# Reading a nanobody's interface with an ASCH domain

A serine on one strand of the target sits amid hydrogen bonds from a nanobody's CDR1, CDR3 and framework. The target is an ASCH domain-containing protein from candidate division MSBL1. Every structure here, and every gain, loss or tie, is a computational estimate rather than a measurement.

Target sequence: MDRLFVPLKTEPFQWFRSGKKKWELRGISSQFNRDTVVPSRSVELRKGYNGESIWGIVDCVETFGSLESVVDNLDFRAIIPPTETRGGFLSRAKELLSGYDEFIAFRVLIEDKEK

Starting nanobody: QVQLQESGGGLVQSGGSLRLSCAASRNISSFDSIGWYRQAPGNQRELVASILSDGRTVYVDSVKGRFTISRDIAENTVYLQMNSLNPEDTAVYYCKGLLPSGRGYDTYWGKGTQVTVSS

This is the structural model for those sequences.
């Protein structure tokens, strides 16, 4: 019935569409936590709140106590594809997720529209 | 209670085909998703394919073009058509349903059906 709604800015949306981005990373909140982000849950990735959508499923879920832990365990290019180094990723992620001390990453497997 | 029952597994030669069925004890449209997972000996259970409540389908890359997930709402059954099978597809295949429950979700698994692909 209800899907996990993931509003995205234009760049992250396009990265998912192109297949370069596999993981969405968010600060843990009432919207994004282990109760709401569960394996097999349907996902709507939407450009903004009024734009187009692509659909998928949560494939796997990880939580982290720091952004350093994220980059130590996941391929940061699959999260923010333009980042070329660990330090570049961390600088960008710390700016984007300012104010959070716990993080959730979920891999999204995009629907097969070919069929 | 909610039950999922797989059938259709068996022994097949490389290049062959099988169709798995997952019969549900309730309306399959009430699940957020129903999908197929597989587990080979010594490995973790992994997603293969899933079908969402609205009929959209999701596949892992290793099975795209070879496997097709589908459903028959009237029969409360989800199918996995597996073509061009190879020995790496050998595993126990499980049906999994994710059902909304209160503020969260309940997960239901079938008992599994063995698929063995000989070379």
């Amino acid at each position: 019935m209800d899907r996990l709604f993931v509003p995205l800015k234009t760049e992250p949306f396009q990265w998912f569409r192109s297949g370069k981005k596999k993981w969405e990373l968010r600060g843990i909140s009432s919207q994004f936590n282990r109760d709401t982000v569960v394996p097999s849950r349907s996902v709507e990735l939407r450009k903004g709140y009024n734009g187009e959508s692509i659909w998928g499923i949560v494939d796997c879920v990880e939580t982290f106590g720091s952004l350093e832990s994220v980059v130590d365990n996941l391929d940061f290019r699959a999260i923010i594809p333009p980042t070329e180094t660990r330090g570049g990723f961390l600088s960008r992620a710390k700016e984007l997720l300012s104010g959070y001390d716990e993080f959730i990453a979920f891999r999204v497997l995009i629907e097969d529209k070919e069929k | 209670q909610v039950q999922l029952q797989e059938s259709g597994g068996g022994l097949v030669q490389s290049g062959g085909s099988l169709r798995l069925s997952c019969a549900a004890s309730r309306n399959i449209s009430s699940f957020d998703s129903i999908g197929w997972y597989r587990q080979a000996p010594g490995n973790q259970r992994e997603l293969v394919a899933s079908i969402l409540s609205d009929g959209r389908t999701v596949y892992v890359d290793s099975v795209k073009g070879r496997f097709t997930i589908s459903r028959d709402i009237a029969e409360n059954t989800v199918y996995l058509q597996m073509n061009s099978l190879n020995p790496e597809d050998t595993a126990v295949y499980y049906c999994k349903g994710l059902l909304p429950s209160g503020r969260g979700y309940d997960t239901y698994w079938g008992k599994g059906t063995q698929v063995t692909v000989s070379s």

Numbering is sequential along each chain, with no antibody scheme, making that serine S40. Each design makes replacements in the template, the best nanobody so far.

## 1. L98T

The binder's L98, in CDR3, rests against target S40 and R41. Which is predicted to bind more tightly, L98T or the template? The template, by far.

The variant finds no reliable pose. Threonine is shorter and more polar, and probably cannot cover the same surface.

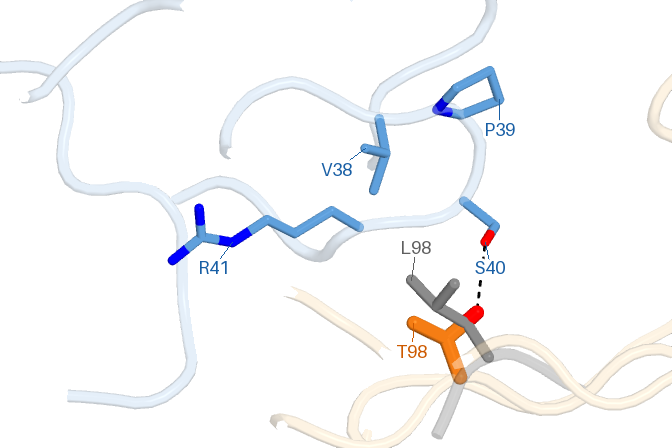
L98T beside target S40 and R41, with the old side chain gray, the new one orange and target residues blue. Only one of the repeated predictions is pictured each time, with dashes for its possible hydrogen bonds; a bond that most other predictions lack is treated as absent in the text.

## 2. L98F

Phenylalanine puts a ring where leucine meets target S40 and R41. Does L98F weaken the modelled interaction? Yes, severely.

Again no convincing complex forms. Hydrophobicity alone seems insufficient, so leucine's shape may matter.

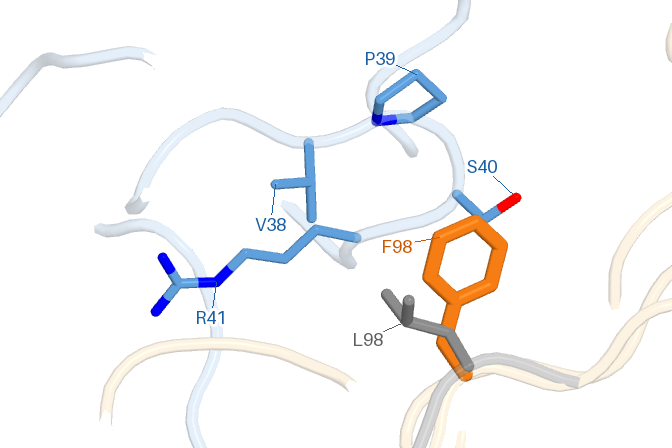
L98F overlaid on the template's pose, near target S40 and R41.

## 3. L52V, R56Y, L98D

In CDR2, L52 touches target S42, while R56 lies against target W55 and forms a salt bridge with E111. Would these replacements, with L98D, make predicted binding worse or better? Much worse.

The binder has no dependable placement. Shortening L52, removing R56's charge and making position 98 acidic could each contribute.

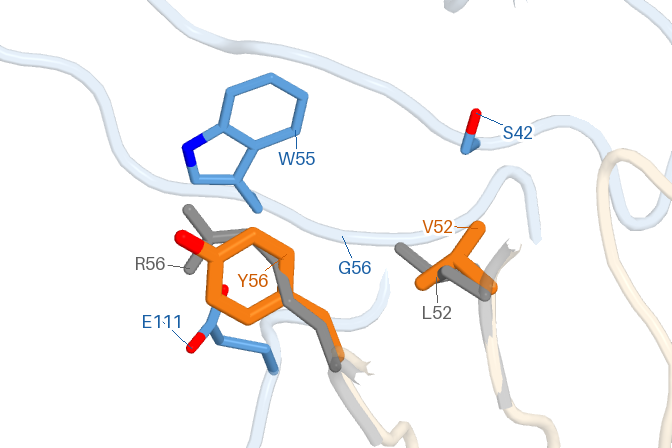
R56Y and L52V overlaid on the template's pose, near target S42, W55 and E111.

## 4. D32L, T57S, L98F

D32, in CDR1, touches target R41 and hydrogen-bonds to S42. T57 pairs its backbone with target D112, and L98 covers target S40 and R41. Which way does computed binding move with all three replaced? Downward.

The nanobody docks differently. L32 meets target P39 and makes a backbone hydrogen bond to S40, F98 reaches target P39, C60 and V61, and S57 has no lasting contact. The new hydrophobic contacts apparently do not repay the lost polar ones.

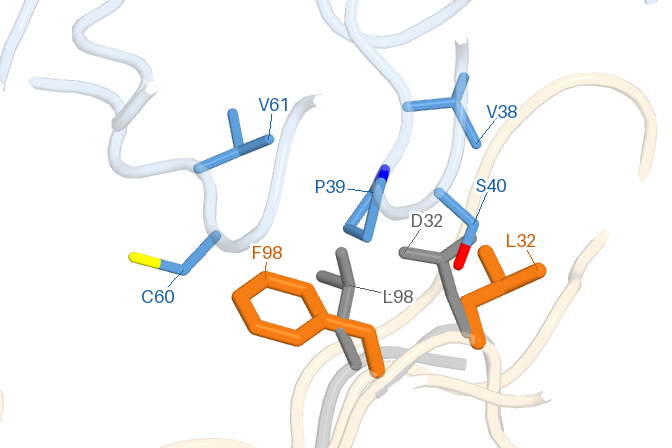
D32L and L98F near target P39, S40, C60 and V61, with the old binder overlaid on the new pose.

## 5. K96L

K96, in CDR3, hydrogen-bonds to target S40. What does K96L do to predicted affinity? It lowers it sharply.

No trustworthy pose emerges. Leucine cannot donate that bond, a likely cause.

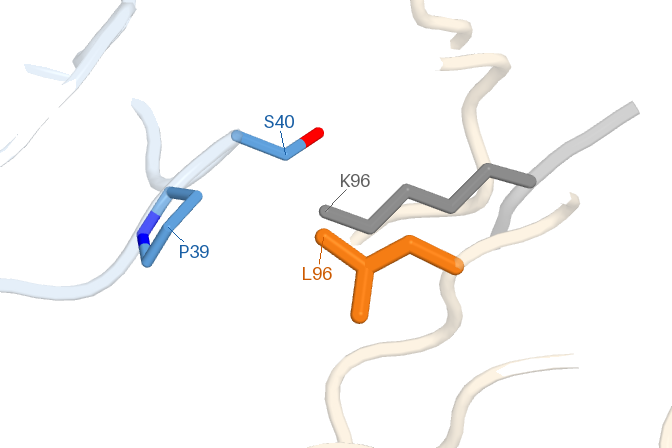
K96L beside target P39 and S40.

## 6. S33Y, L52T, V58L

S33 hydrogen-bonds to the backbone of target S40, L52 touches target S42, and V58 nestles against target G56, I57, L109 and E111. With these replacements, should we expect a stronger or weaker binder? Far weaker.

The model cannot settle on a complex. Larger side chains may crowd positions 33 and 58, though L52T could share the blame.

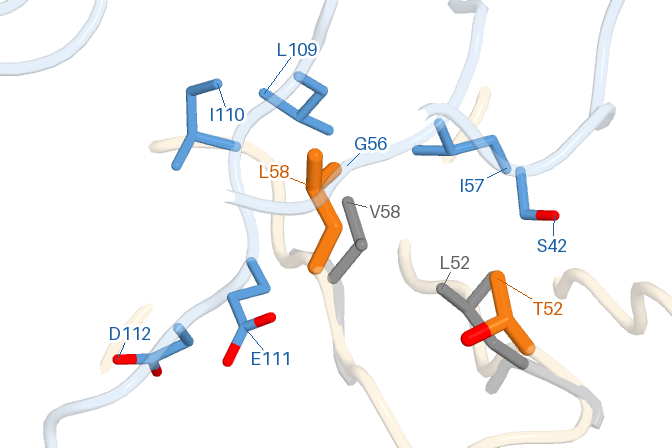
V58L and L52T overlaid on the template's pose, near target S42, G56, I57 and L109.

## 7. Y59R

Y59, in CDR2, leans on target D112. Which has the tighter predicted binding, Y59R or the template? The Y59R variant.

Arginine keeps that contact and forms salt bridges with target D112 and E114, plausibly suiting this acidic tail better than a neutral ring. T57 also gains a hydrogen bond to target D112, and K96 closes against target S40, while V58 loses target E111. Y59R joins the template.

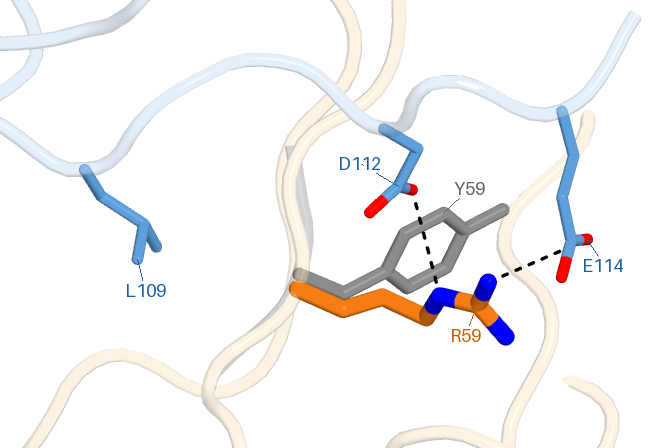
Y59R beside target D112 and E114.

## 8. Y105D

Y105, in CDR3, lies against target V38 and R41, hydrogen-bonding to R41 and the backbone of D2. Does Y105D weaken the computed interaction? Yes, it does.

Aspartate makes no persistent contact, and L98 loses a contact with target V38. Although target R41 offers an opposite charge, the short acid seems a poor substitute for a ring's reach and surface.

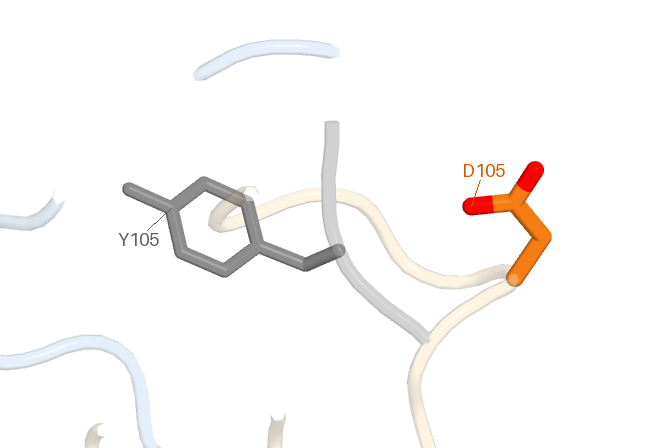
Y105D with the old binder overlaid on the new pose, and no target residue near enough to draw.

## 9. R59L, K96G, Y105N

R59 pairs with target D112 and E114, K96 bonds to target S40, and Y105 spans target D2, V38 and R41. Would replacing all three make modelled binding worse or better? Dramatically worse.

No credible pose remains. The salt bridges, the lysine and the ring go together, so their costs cannot be separated.

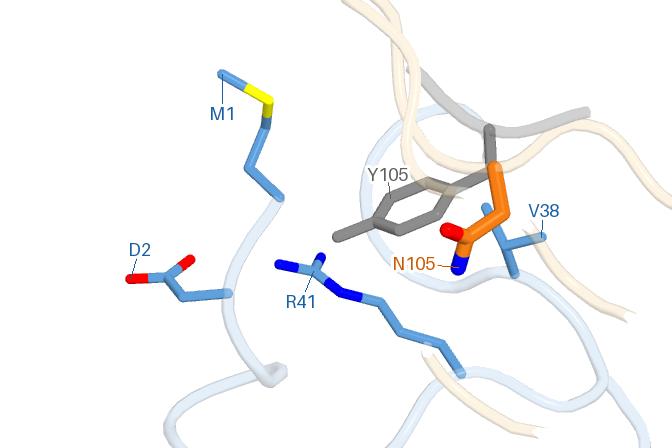
Y105N overlaid on the template's pose, near target D2, V38 and R41.

## 10. R59S, G104Q, Y105F

R59 and Y105 hold the contacts just described, while G104 has no regular partner on the target. Which direction does predicted binding take with these replacements? Upward.

S59 hydrogen-bonds to target D112 through both backbone and side chain, and framework K64 now forms a salt bridge with that aspartate. F105 stays against target V38 and R41 without tyrosine's hydrogen bonds, and Q104 remains unengaged. V58 regains target E111, while R56 and K96 lose some packing.

The rearrangement around target D112 may explain the gain, but no replacement is isolated. All three enter the template.

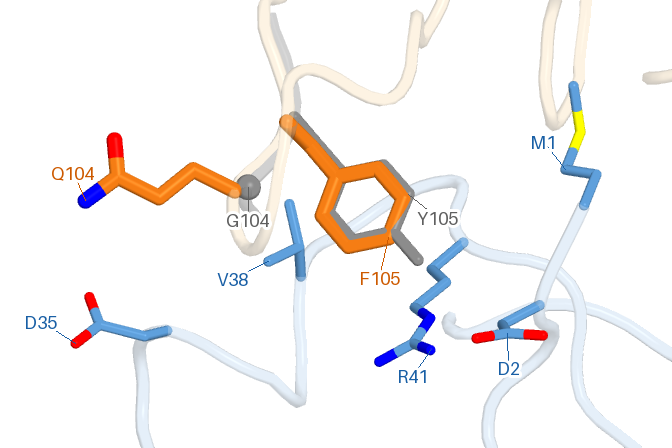
Y105F and G104Q near target D2, V38 and R41.

## 11. S30T, L98Y, F105Y

S30 has no stable target contact, while L98 and F105 flank target R41, also touching S40 and V38 respectively. What do these replacements do to expected affinity? They lower it steeply.

The complex is no longer well defined. L98Y is the natural suspect, since L98F alone was damaging and earlier templates accommodated Y105.

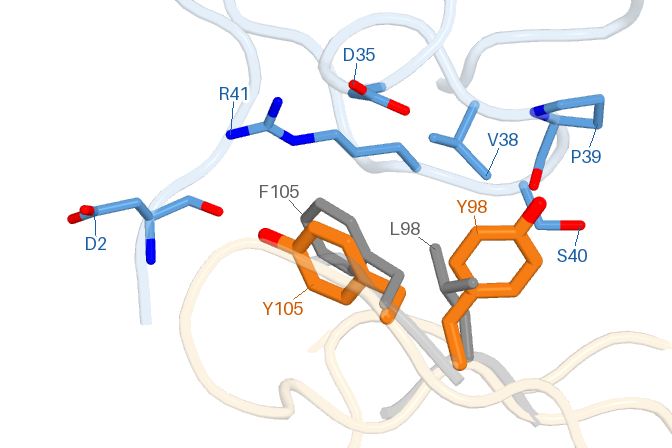
L98Y and F105Y overlaid on the template's pose, near target V38, S40 and R41.

## 12. D32T, S53W, S59F

D32 bonds to target S42 and S59 to target D112, while S53 makes no consistent contact. Would these replacements give a stronger or weaker predicted binder? Much weaker.

The nanobody lacks a clear docking position. Losing polar partners while adding bulky rings may be responsible.

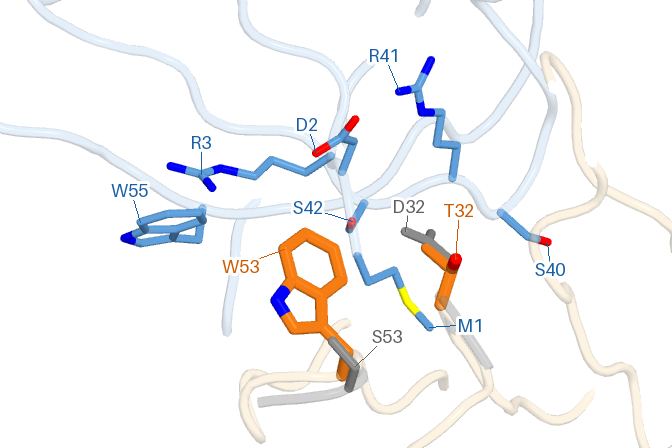
D32T and S53W overlaid on the template's pose, near target R41, S42 and W55.

## 13. T57P

T57 hydrogen-bonds to target D112 through both backbone and side chain. Which binds more tightly in the model, T57P or the template? The template, by a wide margin.

Proline keeps the backbone pairing but lacks the hydroxyl. Binder D54 gains a salt bridge with target R3, and R56 gains packing against target E111 but approaches R3's like charge. The lost bond, repulsion and proline's rigidity may all contribute, though the contacts hardly explain so large a drop.

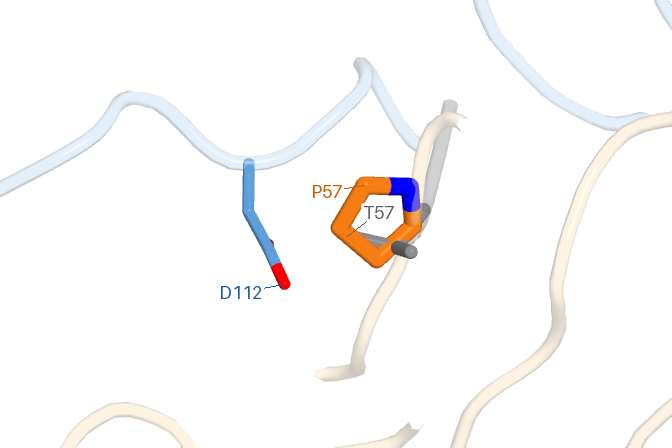
T57P beside target D112.

## 14. D32E, S53Y, T57Q

D32 engages target R41 and S42, S53 is free of the target, and T57 holds target D112. Do these replacements weaken the predicted interaction? Yes, they do.

E32 preserves aspartate's contacts and adds target M1, Y53 touches target M1 and S42, and R56 settles against target E111. However, Q57 keeps only the backbone bond, and framework L47 leaves target I57 and L109. Those losses seem to outweigh the additions.

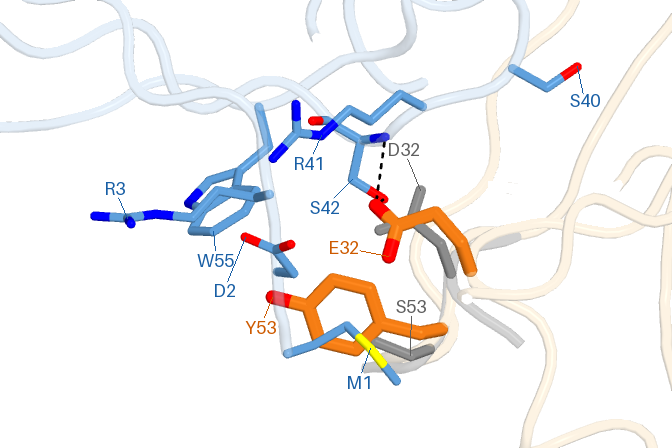
D32E and S53Y near target M1, R41 and S42.

## 15. F105H

F105 rests against target V38 and R41. Would F105H make computed binding worse or better? Neither; it is about the same.

Histidine stays against target R41 and hydrogen-bonds to it and to D2, but gives up V38. Polar contacts apparently offset the lost hydrophobic one. The template keeps F105.

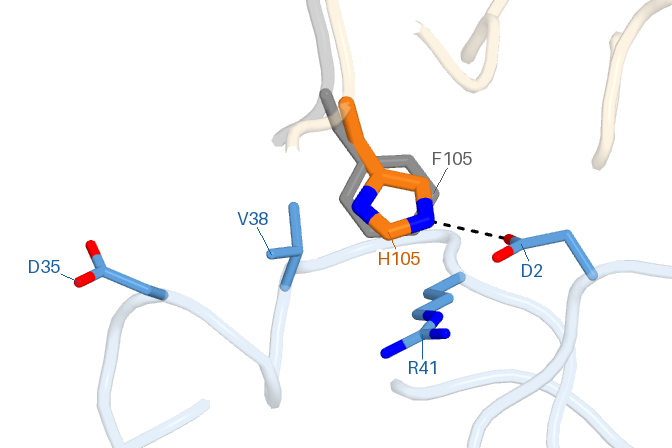
F105H near target D2, V38 and R41.

## 16. S33H

S33 hydrogen-bonds to the backbone of target S40. Where does predicted binding go with S33H? Far downward.

No reliable complex appears. Histidine can form hydrogen bonds, but is probably too bulky this close to the target's backbone.

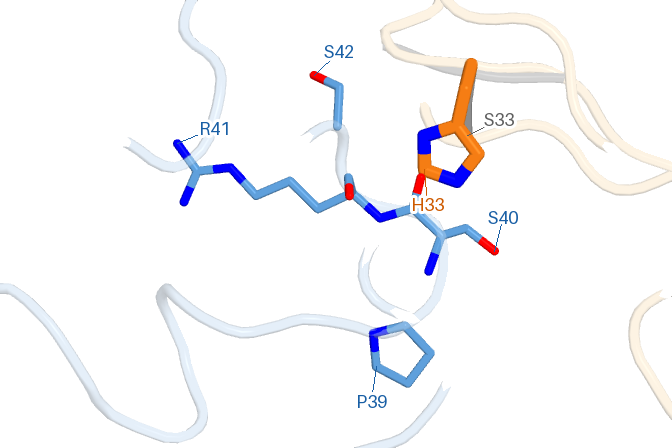
S33H overlaid on the template's pose, near target S40 and R41.

## 17. S33T, V58Y, K96R

S33 and K96 both bond to target S40, and V58 sits against target G56, I57, L109 and E111. What do these replacements do to modelled affinity? They cut it heavily.

The pose becomes uncertain. Every side chain grows, so crowding is plausible, but even the conservative replacements cannot be cleared individually.

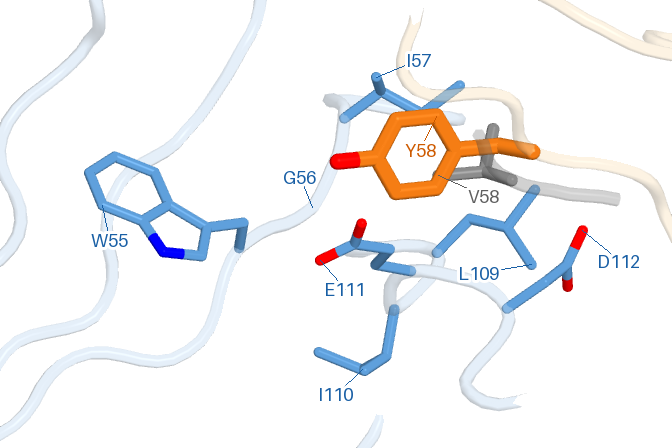
V58Y near target G56, I57, L109 and E111.

## What this target wants

Design 10 is the best overall. It carries Y59S, G104Q and Y105F relative to the start, with stronger predicted binding and a confidently modelled interface.

Final nanobody: QVQLQESGGGLVQSGGSLRLSCAASRNISSFDSIGWYRQAPGNQRELVASILSDGRTVSVDSVKGRFTISRDIAENTVYLQMNSLNPEDTAVYYCKGLLPSGRQFDTYWGKGTQVTVSS

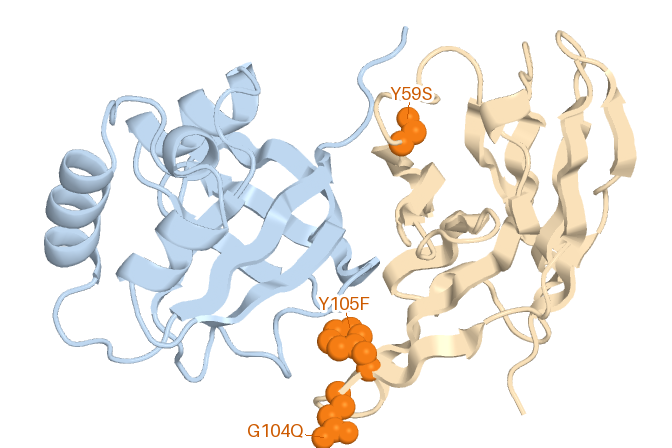
The final complex, with the target pale blue, the binder pale orange and side chains that differ from the start as orange spheres.

Around target S40 to S42, the predictions favor keeping the binder's small S33, hydrogen-bonding K96 and leucine at 98, since single replacements at each are very costly. D32 and Y37 complete this polar network. Against target V38 and R41, they favor a ring at 105, where phenylalanine and histidine are comparable.

At the target's acidic tail, they favor T57 and a polar partner for D112 at 59: arginine, or serine alongside the other changes of design 10, with K64 supplying the charge. L47, L52 and V58 provide hydrophobic contact around target I57, and R56 pairs with target E111, although none of these is tested alone.

The predictions argue against bulk at 33, threonine or an aromatic ring at 98, leucine at 96, proline at 57 and aspartate at 105.